Researcher: The target is a hydrogenase maturation protease from Pseudomonadota: MSVVVFAVGNPSRGDDALGPLLMAGLEQQARPGVHLVSDFQLQIEHALDLEGHQLALFIDAGTGTPAPFDFREIGPAATRPVSSHALAPEAVLQVYADIQRRPPPAAFVLCVCGEDFRLGEGLSPAAERNLAAARGHLERCLEQADPACWRRYIDSLAASELST

The starting binder is a nanobody: QVQLVESGGGLVQAGGSLRLSCAASERTLSDYPRGWFRQAPGKEREFVAAISWNGRSTDYADSVKGRFTISRDNNKNTISLQMNSLKPEDTAVYYCAAFEVISDSTLSTIEFHWGQGTQVTVSS

Co-folded model of the target and the binder:
């Protein structure tokens, strides 16, 4: 199954480097059927990168995200104006649907919890731990690049939270 | 050995413009995102602007959005910062940087390569 993976973040702004660091790992692996796209933030043009893929993954970082990361399925939504610095992944999916006049690929977000987005070299100690957990999950996802598998991973993560 | 050299700093009146330039000694820096930081006396170094390796994406500190523009020329291995509508609070030493993303089997980190800095002074 063909997968496109987007990783966004500015590597010069503390924990906003989480996406770029995960992407650098993927670039070394050269996984067949995995197409990689990186940028500081999502742009309207990224809707073009969805074409020809059955599965999409958006990697980002956020301070409001539960540690170590949040993993969820998303759909198209025209809820964000283009006046902000960054488009939401849902808006990129909506642009694709508008242009192609068909549903976008199945799409998921891996948002890694970041704590310190100030200028500084390196990640915060908490972000380093969160990166390690997110890397493990990302590698598991790409070994089984299938929407049904990823939905089961979401269910498994939710069950784990309840049992702890 | 990586060297980044800034130029174009100086004294300018409030409301004026200035263009900073930063040359890199090695071509390999054209593969990295690059940016500008500044440090005013008694303050911490702060982010100003960054540009992706291919120049398609930029990021700006809120304090400079709409006034400053970063650009890059990979043929000349340089980046520039066009600074318009300058204010006294823009007074600082401006540093250029390159951000090397390093990932190996157990370590992922960002290495910063810094220039020596160029002074920008905005008088009222």
């Amino acid at each position: 199954m063909s997968v496109v993976v987007f990783a966004v973040g500015n590597p010069s702004r503390g924990d906003d480097a989480l996406g770029p660091l995960l992407m650098a790992g993927l670039e070394q692996q050269a996984r067949p059927g995995v197409h990689l796209v990186s940028d500081f933030q999502l742009q309207i043009e990224h809707a073009l990168d969805l074409e020809g893929h059955q599965l999409a993954l958006f990697i980002d970082a956020g301070t409001g995200t539960p540690a170590p990361f949040d993993f969820r399925e998303i759909g198209p939504a025209a809820t964000r104006p283009v006046s902000s610095h960054a488009l939401a992944p849902e808006a990129v999916l909506q642009v694709y649907a508008d242009i192609q006049r068909r549903p976008p690929p199945a799409a998921f977000v891996l948002c890694v919890c970041g704590e310190d987005f100030r200028l500084g070299e390196g990640l915060s100690p908490a972000a380093e731990r969160n990166l390690a957990a997110a890397r493990g999950h990302l590698e598991r996802c790409l070994e089984q690049a299938d929407p049904a598998c990823w939905r089961r991973y979401i269910d498994s993560l939710a069950a784990s939270e309840l049992s702890t | 050995q990586v060297q980044l050299v800034e130029s174009g700093g100086g004294l300018v009146q409030a409301g004026g413009s200035l263009r900073l330039s930063c040359a890199a000694s090695e071509r390999t820096l054209s593969d990295y995102p690059r940016g500008w930081f500044r440090q005013a006396p008694g303050k911490e170094r702060e982010f100003v602007a960054a540009i992706s390796w291919n120049g398609r994406s930029t990021d700006y500190a809120d304090s400079v959005k709409g006034r400053f523009t970063i650009s890059r020329d990979n043929n000349k291995n340089t980046i520039s910062l066009q600074m318009n509508s300058l204010k006294p609070e823009d007074t600082a030493v401006y540093y250029c940087a390159a951000f090397e993303v390093i990932s190996d089997s157990t370590l992922s980190t960002i290495e910063f390569h810094w220039g020596q800095g160029t002074q920008v002074t905005v008088s009222s």

How does it sit?

Modeller: All structures and outcomes here are computed, not measured. Numbering runs sequentially along each chain, without an antibody scheme. The binder's CDR1 and CDR2 loops gather around target Phe40, with a nearby salt bridge from binder Asp59 to target Arg13. CDR3 covers target Pro11, Ser12 and Leu21 and reaches Arg135, while the framework meets target Arg13, Leu119 and Glu121.

Researcher: Binder Ser108 touches target Leu21 and hydrogen-bonds to Arg135; binder Ile110 rests on target Pro11, Ala17 and Leu21. What happens to affinity with Ser108 to Asn and Ile110 to Leu?

Modeller: Predicted affinity falls sharply. No reliable pose emerges, and neither mutation can be blamed individually.

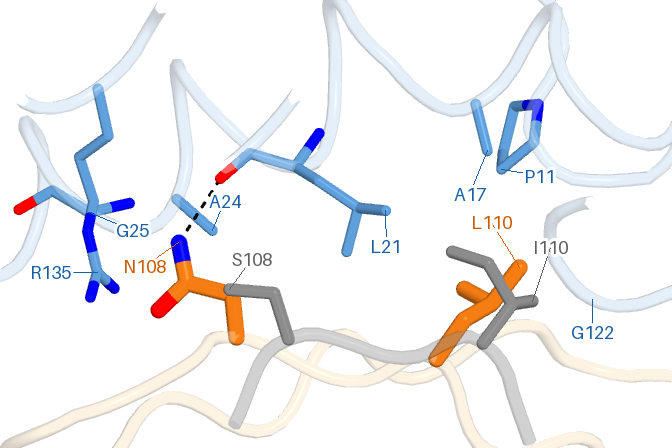
Ser108 to Asn and Ile110 to Leu near target Pro11, Leu21 and Arg135, with old side chains gray, new ones orange and target residues blue. Dashes in these pictures mark polar contacts in a single prediction; only those that persist from model to model count as bonds in the text.

Researcher: Binder Ile51 grazes target Phe40, and binder Phe112 lies against target Ser12 and Glu121. True or false: Ile51 to Phe with Phe112 to Arg would boost affinity.

Modeller: False; predicted affinity goes far down, and the pose is uncertain. Losing an aromatic contact or crowding CDR2 could be responsible.

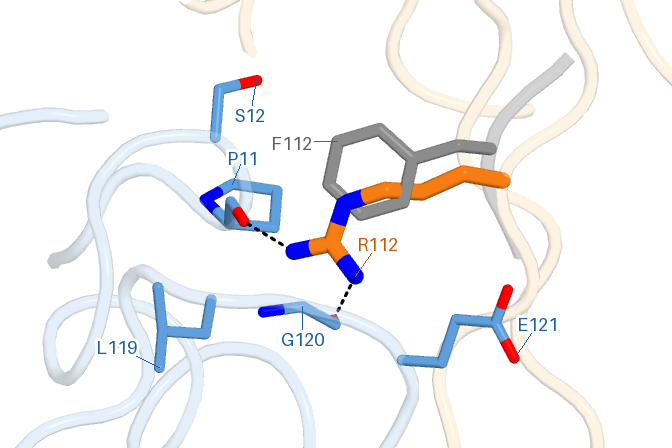
Phe112 to Arg near target Ser12 and Glu121.

Researcher: What would you expect from Ile110 to Val with Phe112 to Tyr, altering those contacts around target Leu21 and Ser12?

Modeller: Expect weaker binding, likely. Tyr112 hydrogen-bonds to the target backbone at Ser12 and Gly120, but Val110 retains only target Pro11, and binder Trp114 loses its hydrogen bond to target Glu121. The losses may outweigh the gains.

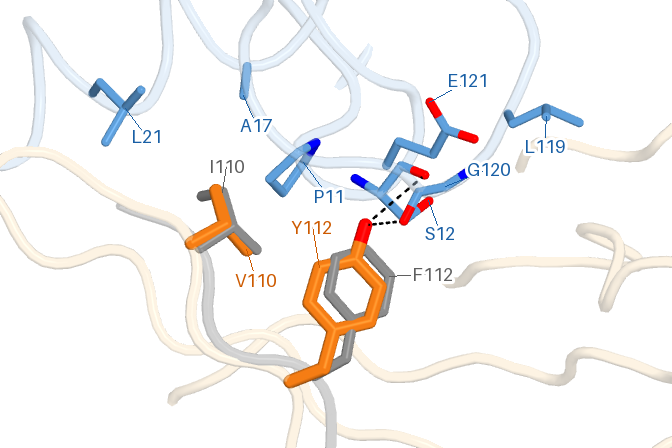
Phe112 to Tyr and Ile110 to Val near target Pro11, Ser12 and Gly120.

Researcher: Binder Ser57 hydrogen-bonds to target Asp39 and touches Phe40; binder Thr109 brushes target Leu21. Would Ser57 to Thr with Thr109 to Ile make a stronger or weaker binder?

Modeller: Much weaker, by prediction. Without a dependable pose, the contacts offer no explanation.

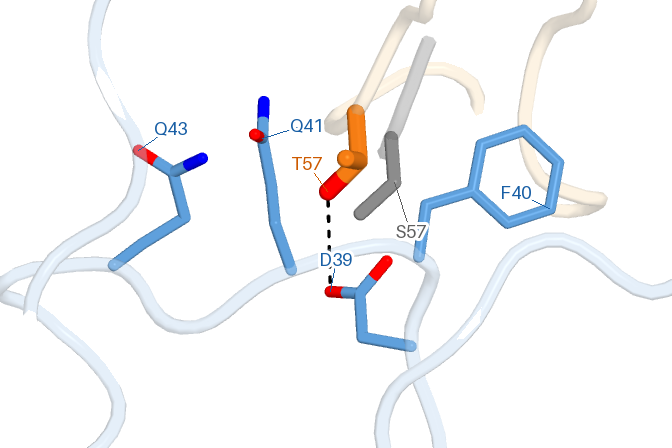
Ser57 to Thr near target Asp39 and Phe40.

Researcher: Binder Ser103 touches target Ala24. Is Ser103 to Ala, with Ile110 to Ala over target Pro11, Ala17 and Leu21, predicted to strengthen or weaken binding?

Modeller: Predicted to weaken it greatly, leaving no convincing pose. Alanine at 110 may be too small to cover that nonpolar patch, though either mutation could contribute.

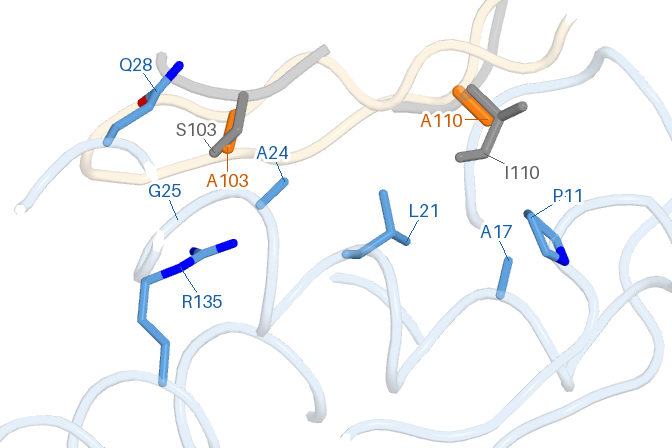
Ser103 to Ala and Ile110 to Ala near target Pro11, Leu21 and Ala24.

Researcher: Binder Thr58 makes a backbone hydrogen bond to target Gln41. What happens with Thr58 to Pro, plus Ile110 to Met on that nonpolar patch?

Modeller: Computed affinity falls steeply, and the mutant has no settled pose. Proline might distort the bonding backbone, or methionine might fit poorly.

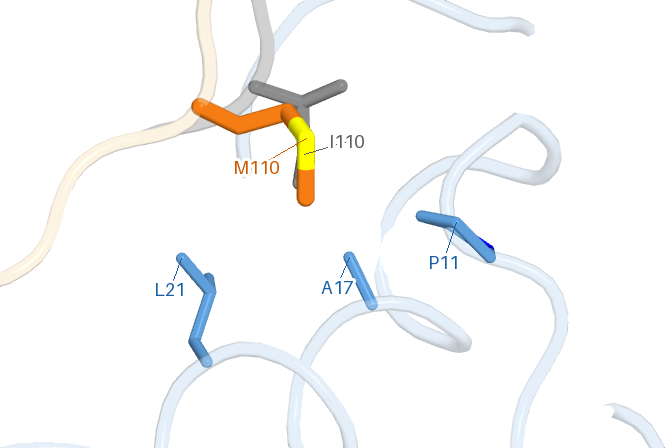
Ile110 to Met near target Pro11, Ala17 and Leu21.

Researcher: Binder Val101 leans on target Leu21. True or false: Val101 to Ala would boost affinity.

Modeller: True, predicted affinity goes up, and this mutant replaces the starting design as the incumbent. Ala101 touches target Pro20 as well as Leu21. Binder Ser57 gains a hydrogen bond to target Gln43, binder Tyr60 a backbone bond to target Arg13, and binder Phe99 a contact with target Pro11. The smaller side chain may let the whole binder settle closer.

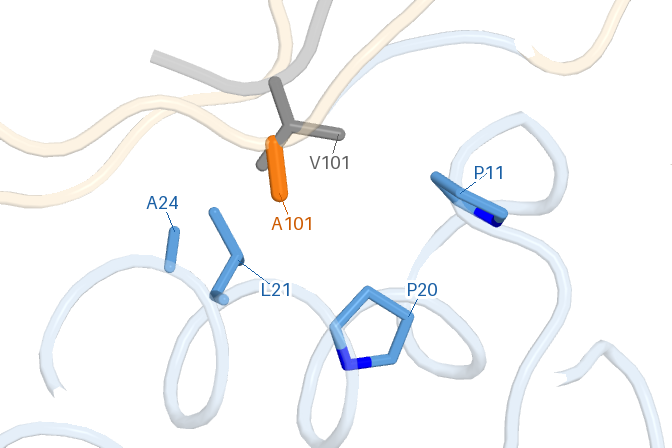
Val101 to Ala near target Pro20 and Leu21.

Researcher: Binder Ser108 now hydrogen-bonds to target Arg135 and the Leu21 backbone; binder Ile110 still covers target Pro11, Ala17 and Leu21. What would you expect from Ser108 to Leu with Ile110 to Val?

Modeller: Expect stronger binding, probably; both are carried forward. Leu108 nestles against target Leu21, Leu131 and Arg135, while Val110 keeps target Pro11 and Leu21. Burying more nonpolar surface plausibly repays the lost hydrogen bonds, including binder Tyr60's, although neither mutation is isolated.

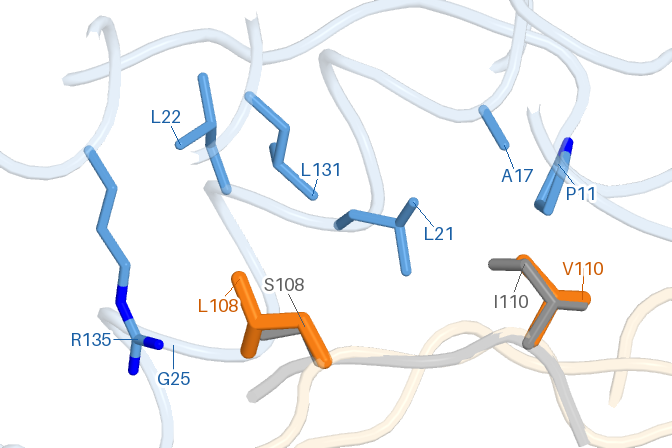
Ser108 to Leu and Ile110 to Val near target Pro11, Leu21, Leu131 and Arg135.

Researcher: Binder Phe99 sits on target Pro11 and Ser12, and binder Ser103 now hydrogen-bonds to target Gln28. Would Phe99 to Ile with Ser103 to Asp be stronger or weaker?

Modeller: Weaker, as modelled. Ile99 keeps the same partners and Asp103 forms a salt bridge with target Arg135. However, binder Leu108 loses Arg135, and binder Phe112 and Trp114 lose contacts with target Glu121, suggesting an unfavorable shift.

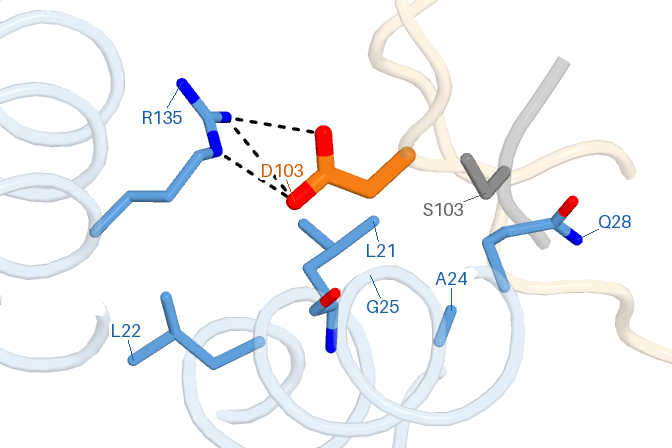
Ser103 to Asp near target Gly25, Gln28 and Arg135.

Researcher: Binder Pro33 rests on target Phe40, which binder Ser52 now scarcely reaches. Is Pro33 to Val with Ser52 to Asn predicted to strengthen or weaken binding?

Modeller: Predicted to weaken it greatly. Both new residues touch target Phe40, and Asn52 adds a hydrogen bond to target Asp39, so the contacts don't explain the drop.

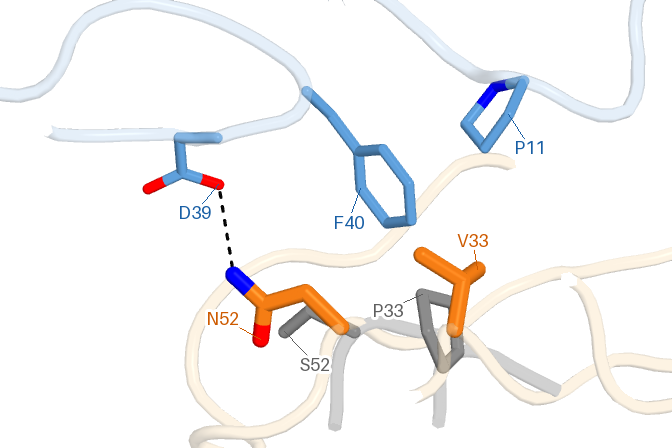
Pro33 to Val and Ser52 to Asn near target Asp39 and Phe40.

Researcher: What happens when Pro33 to Val accompanies Ser103 to Asp, changing the residues on target Phe40 and Gln28?

Modeller: Predicted affinity falls sharply, with no trustworthy pose. Suspicion falls on Val33, common to two large losses, but this pair cannot establish that.

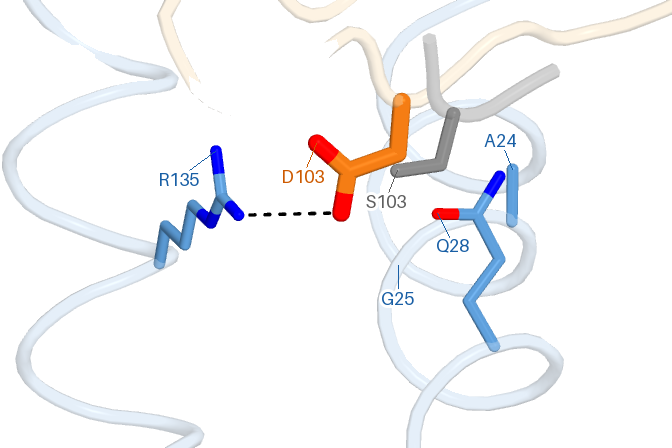
Ser103 to Asp near target Gln28 and Arg135.

Researcher: Binder Ser57 hydrogen-bonds to target Asp39 and Gln43; binder Ser105 skims target Gln28. True or false: Ser57 to Leu with Ser105 to Ala would boost affinity.

Modeller: False; computed affinity goes down. Leu57 touches target Asp39, Phe40, Gln41 and Gln43 without hydrogen bonding, and Ala105 has no lasting contact. Covering polar groups without satisfying them may be the cost.

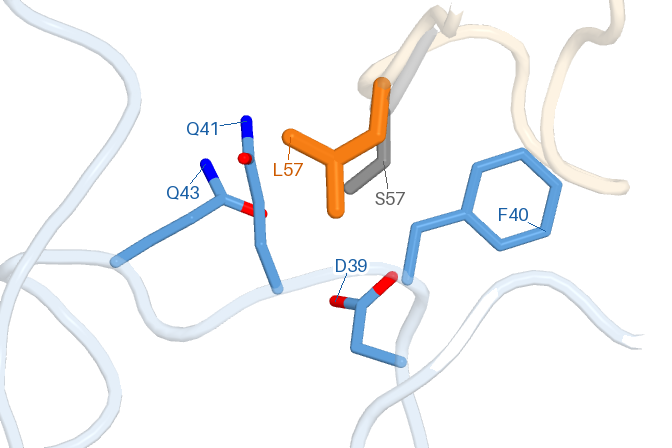
Ser57 to Leu near target Asp39, Phe40 and Gln43.

Researcher: Binder Ser52 still only grazes target Phe40, and binder Thr106 bonds through its backbone to target Arg135. What would you expect from Ser52 to Asn with Thr106 to Gly?

Modeller: Expect stronger binding, probably, making this the incumbent. Asn52 lies against target Phe40 and hydrogen-bonds to Asp39, while Gly106 keeps the backbone bond. Binder Ser57 loses its bond to target Gln43. The amide's longer reach, glycine's backbone freedom or both may help.

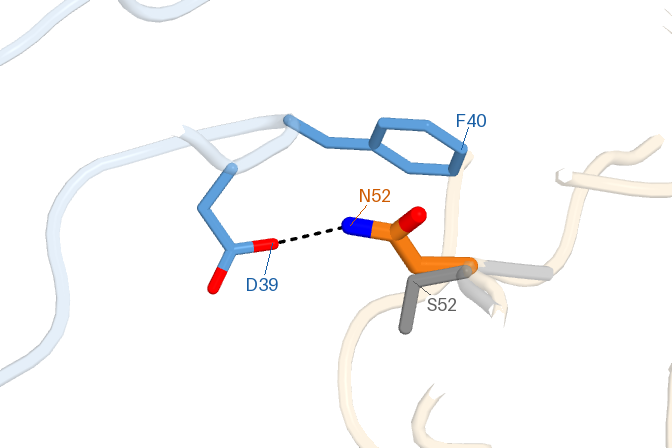
Ser52 to Asn near target Asp39 and Phe40.

Researcher: Binder Ser103 still hydrogen-bonds to target Gln28. Would Ser103 to Asp alone give a stronger or weaker binder?

Modeller: Neither; predicted binding is comparable, so serine stays. Asp103 makes a salt bridge with target Arg135 and a backbone bond to Gln28. The cost of stripping water from the charges may cancel the gain.

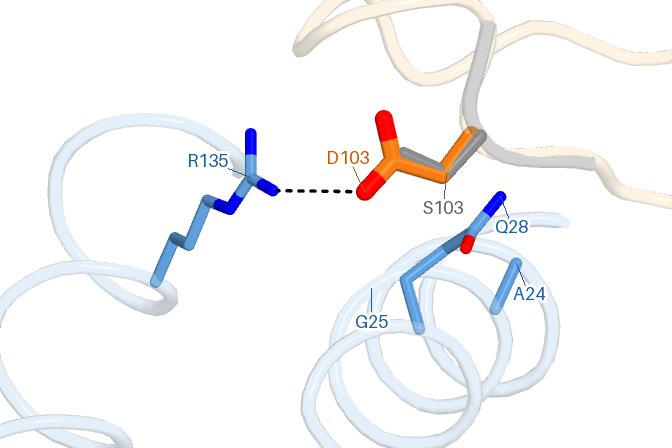
Ser103 to Asp near target Gly25, Gln28 and Arg135.

Researcher: Is Pro33 to Val alone, at the contact with target Phe40, predicted to strengthen or weaken binding?

Modeller: Predicted to weaken it greatly, and the pose becomes unreliable. This mutation could therefore account for both earlier losses that include it. Proline's rigid ring may shape CDR1 to fit target Phe40.

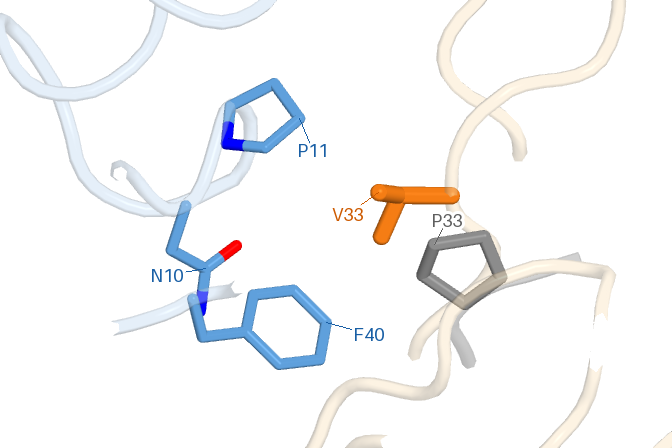
Pro33 to Val near target Asn10, Pro11 and Phe40.

Researcher: Binder Leu29 has no stable target contact. What happens with Leu29 to Phe?

Modeller: Modelled affinity holds steady, and the incumbent stays. Binder Phe99 picks up target Phe40, but Phe29 remains off the interface, probably explaining the indifference.

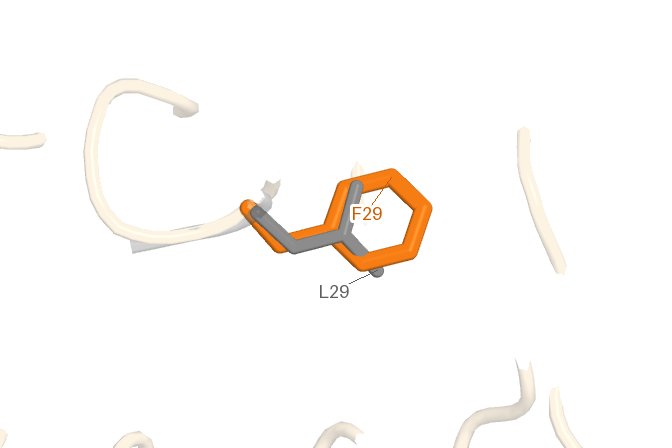
Leu29 to Phe, with no target residue close enough to draw.

Researcher: Binder Arg56 has no regular target partner. Binder Asp59 pairs with target Arg13, hydrogen-bonds to Asn10 and touches Phe40, but lies near the like-charged Asp16. True or false: Arg56 to Ser with Asp59 to Gln would boost affinity.

Modeller: False; predicted affinity goes far down, with no credible pose. Losing the salt bridge probably outweighs any relief from repulsion, though the mutations aren't separated.

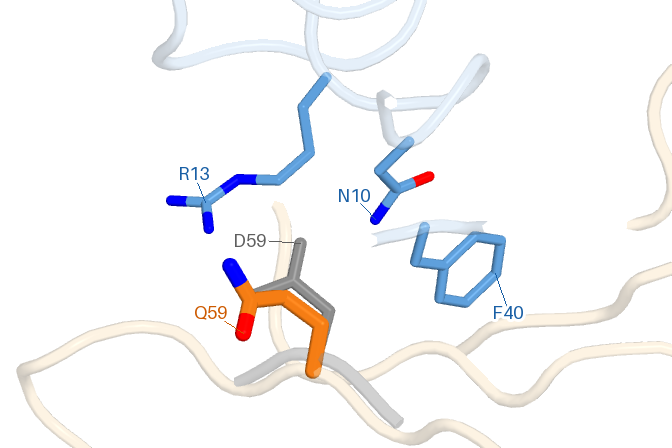
Asp59 to Gln, laid onto the earlier design's pose, near target Asn10, Arg13 and Phe40.

Researcher: What would you expect from Arg56 to Tyr alone, at that unengaged position?

Modeller: Expect roughly unchanged binding, so it isn't kept. Tyr56 finds no steady partner either. Arginine seems dispensable, pointing toward the change at Asp59 in the previous loss.

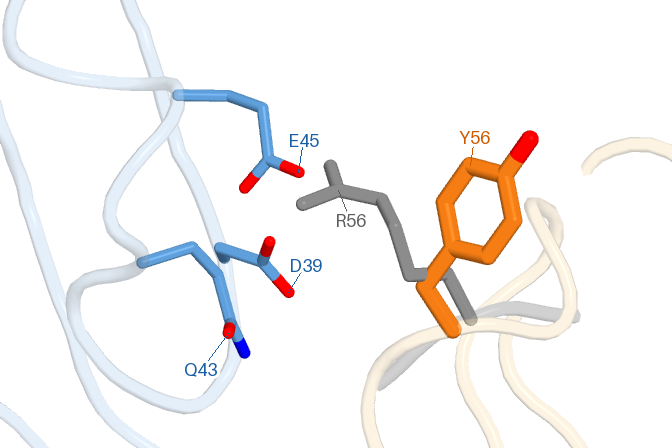
Arg56 to Tyr near target Asp39, Gln43 and Glu45.

Researcher: Which design is best overall?

Modeller: The incumbent, carrying Ser52 to Asn, Val101 to Ala, Thr106 to Gly, Ser108 to Leu and Ile110 to Val. It is predicted to bind far better than the start, with a confidently modelled interface: QVQLVESGGGLVQAGGSLRLSCAASERTLSDYPRGWFRQAPGKEREFVAAINWNGRSTDYADSVKGRFTISRDNNKNTISLQMNSLKPEDTAVYYCAAFEAISDSGLLTVEFHWGQGTQVTVSS

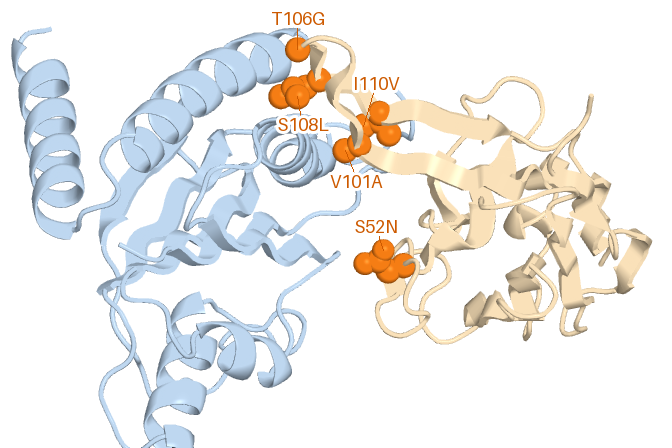
The final complex, with the target pale blue, the binder pale orange and side chains that differ from the start as orange spheres.

Researcher: What does this target want from a binder?

Modeller: Around target Phe40, the predictions favor binder Pro33, hydrogen-bond donors at 52 and 57 for target Asp39, and aspartate at 59 for target Arg13. Around target Leu21, they favor nonpolar side chains sized to fit: small Ala101, and Leu108 together with Val110, in a loop carrying Gly106. They also favor keeping binder aromatics Phe99, Phe112 and Trp114 along target Pro11, Ser12 and Glu121.

They argue against valine at binder position 33 and, less certainly because those mutations come in pairs, against neutralizing 59, leucine at 57, proline at 58 or arginine at 112. An added salt bridge at 103, or aromatics off the interface at 29 and 56, brings no predicted gain.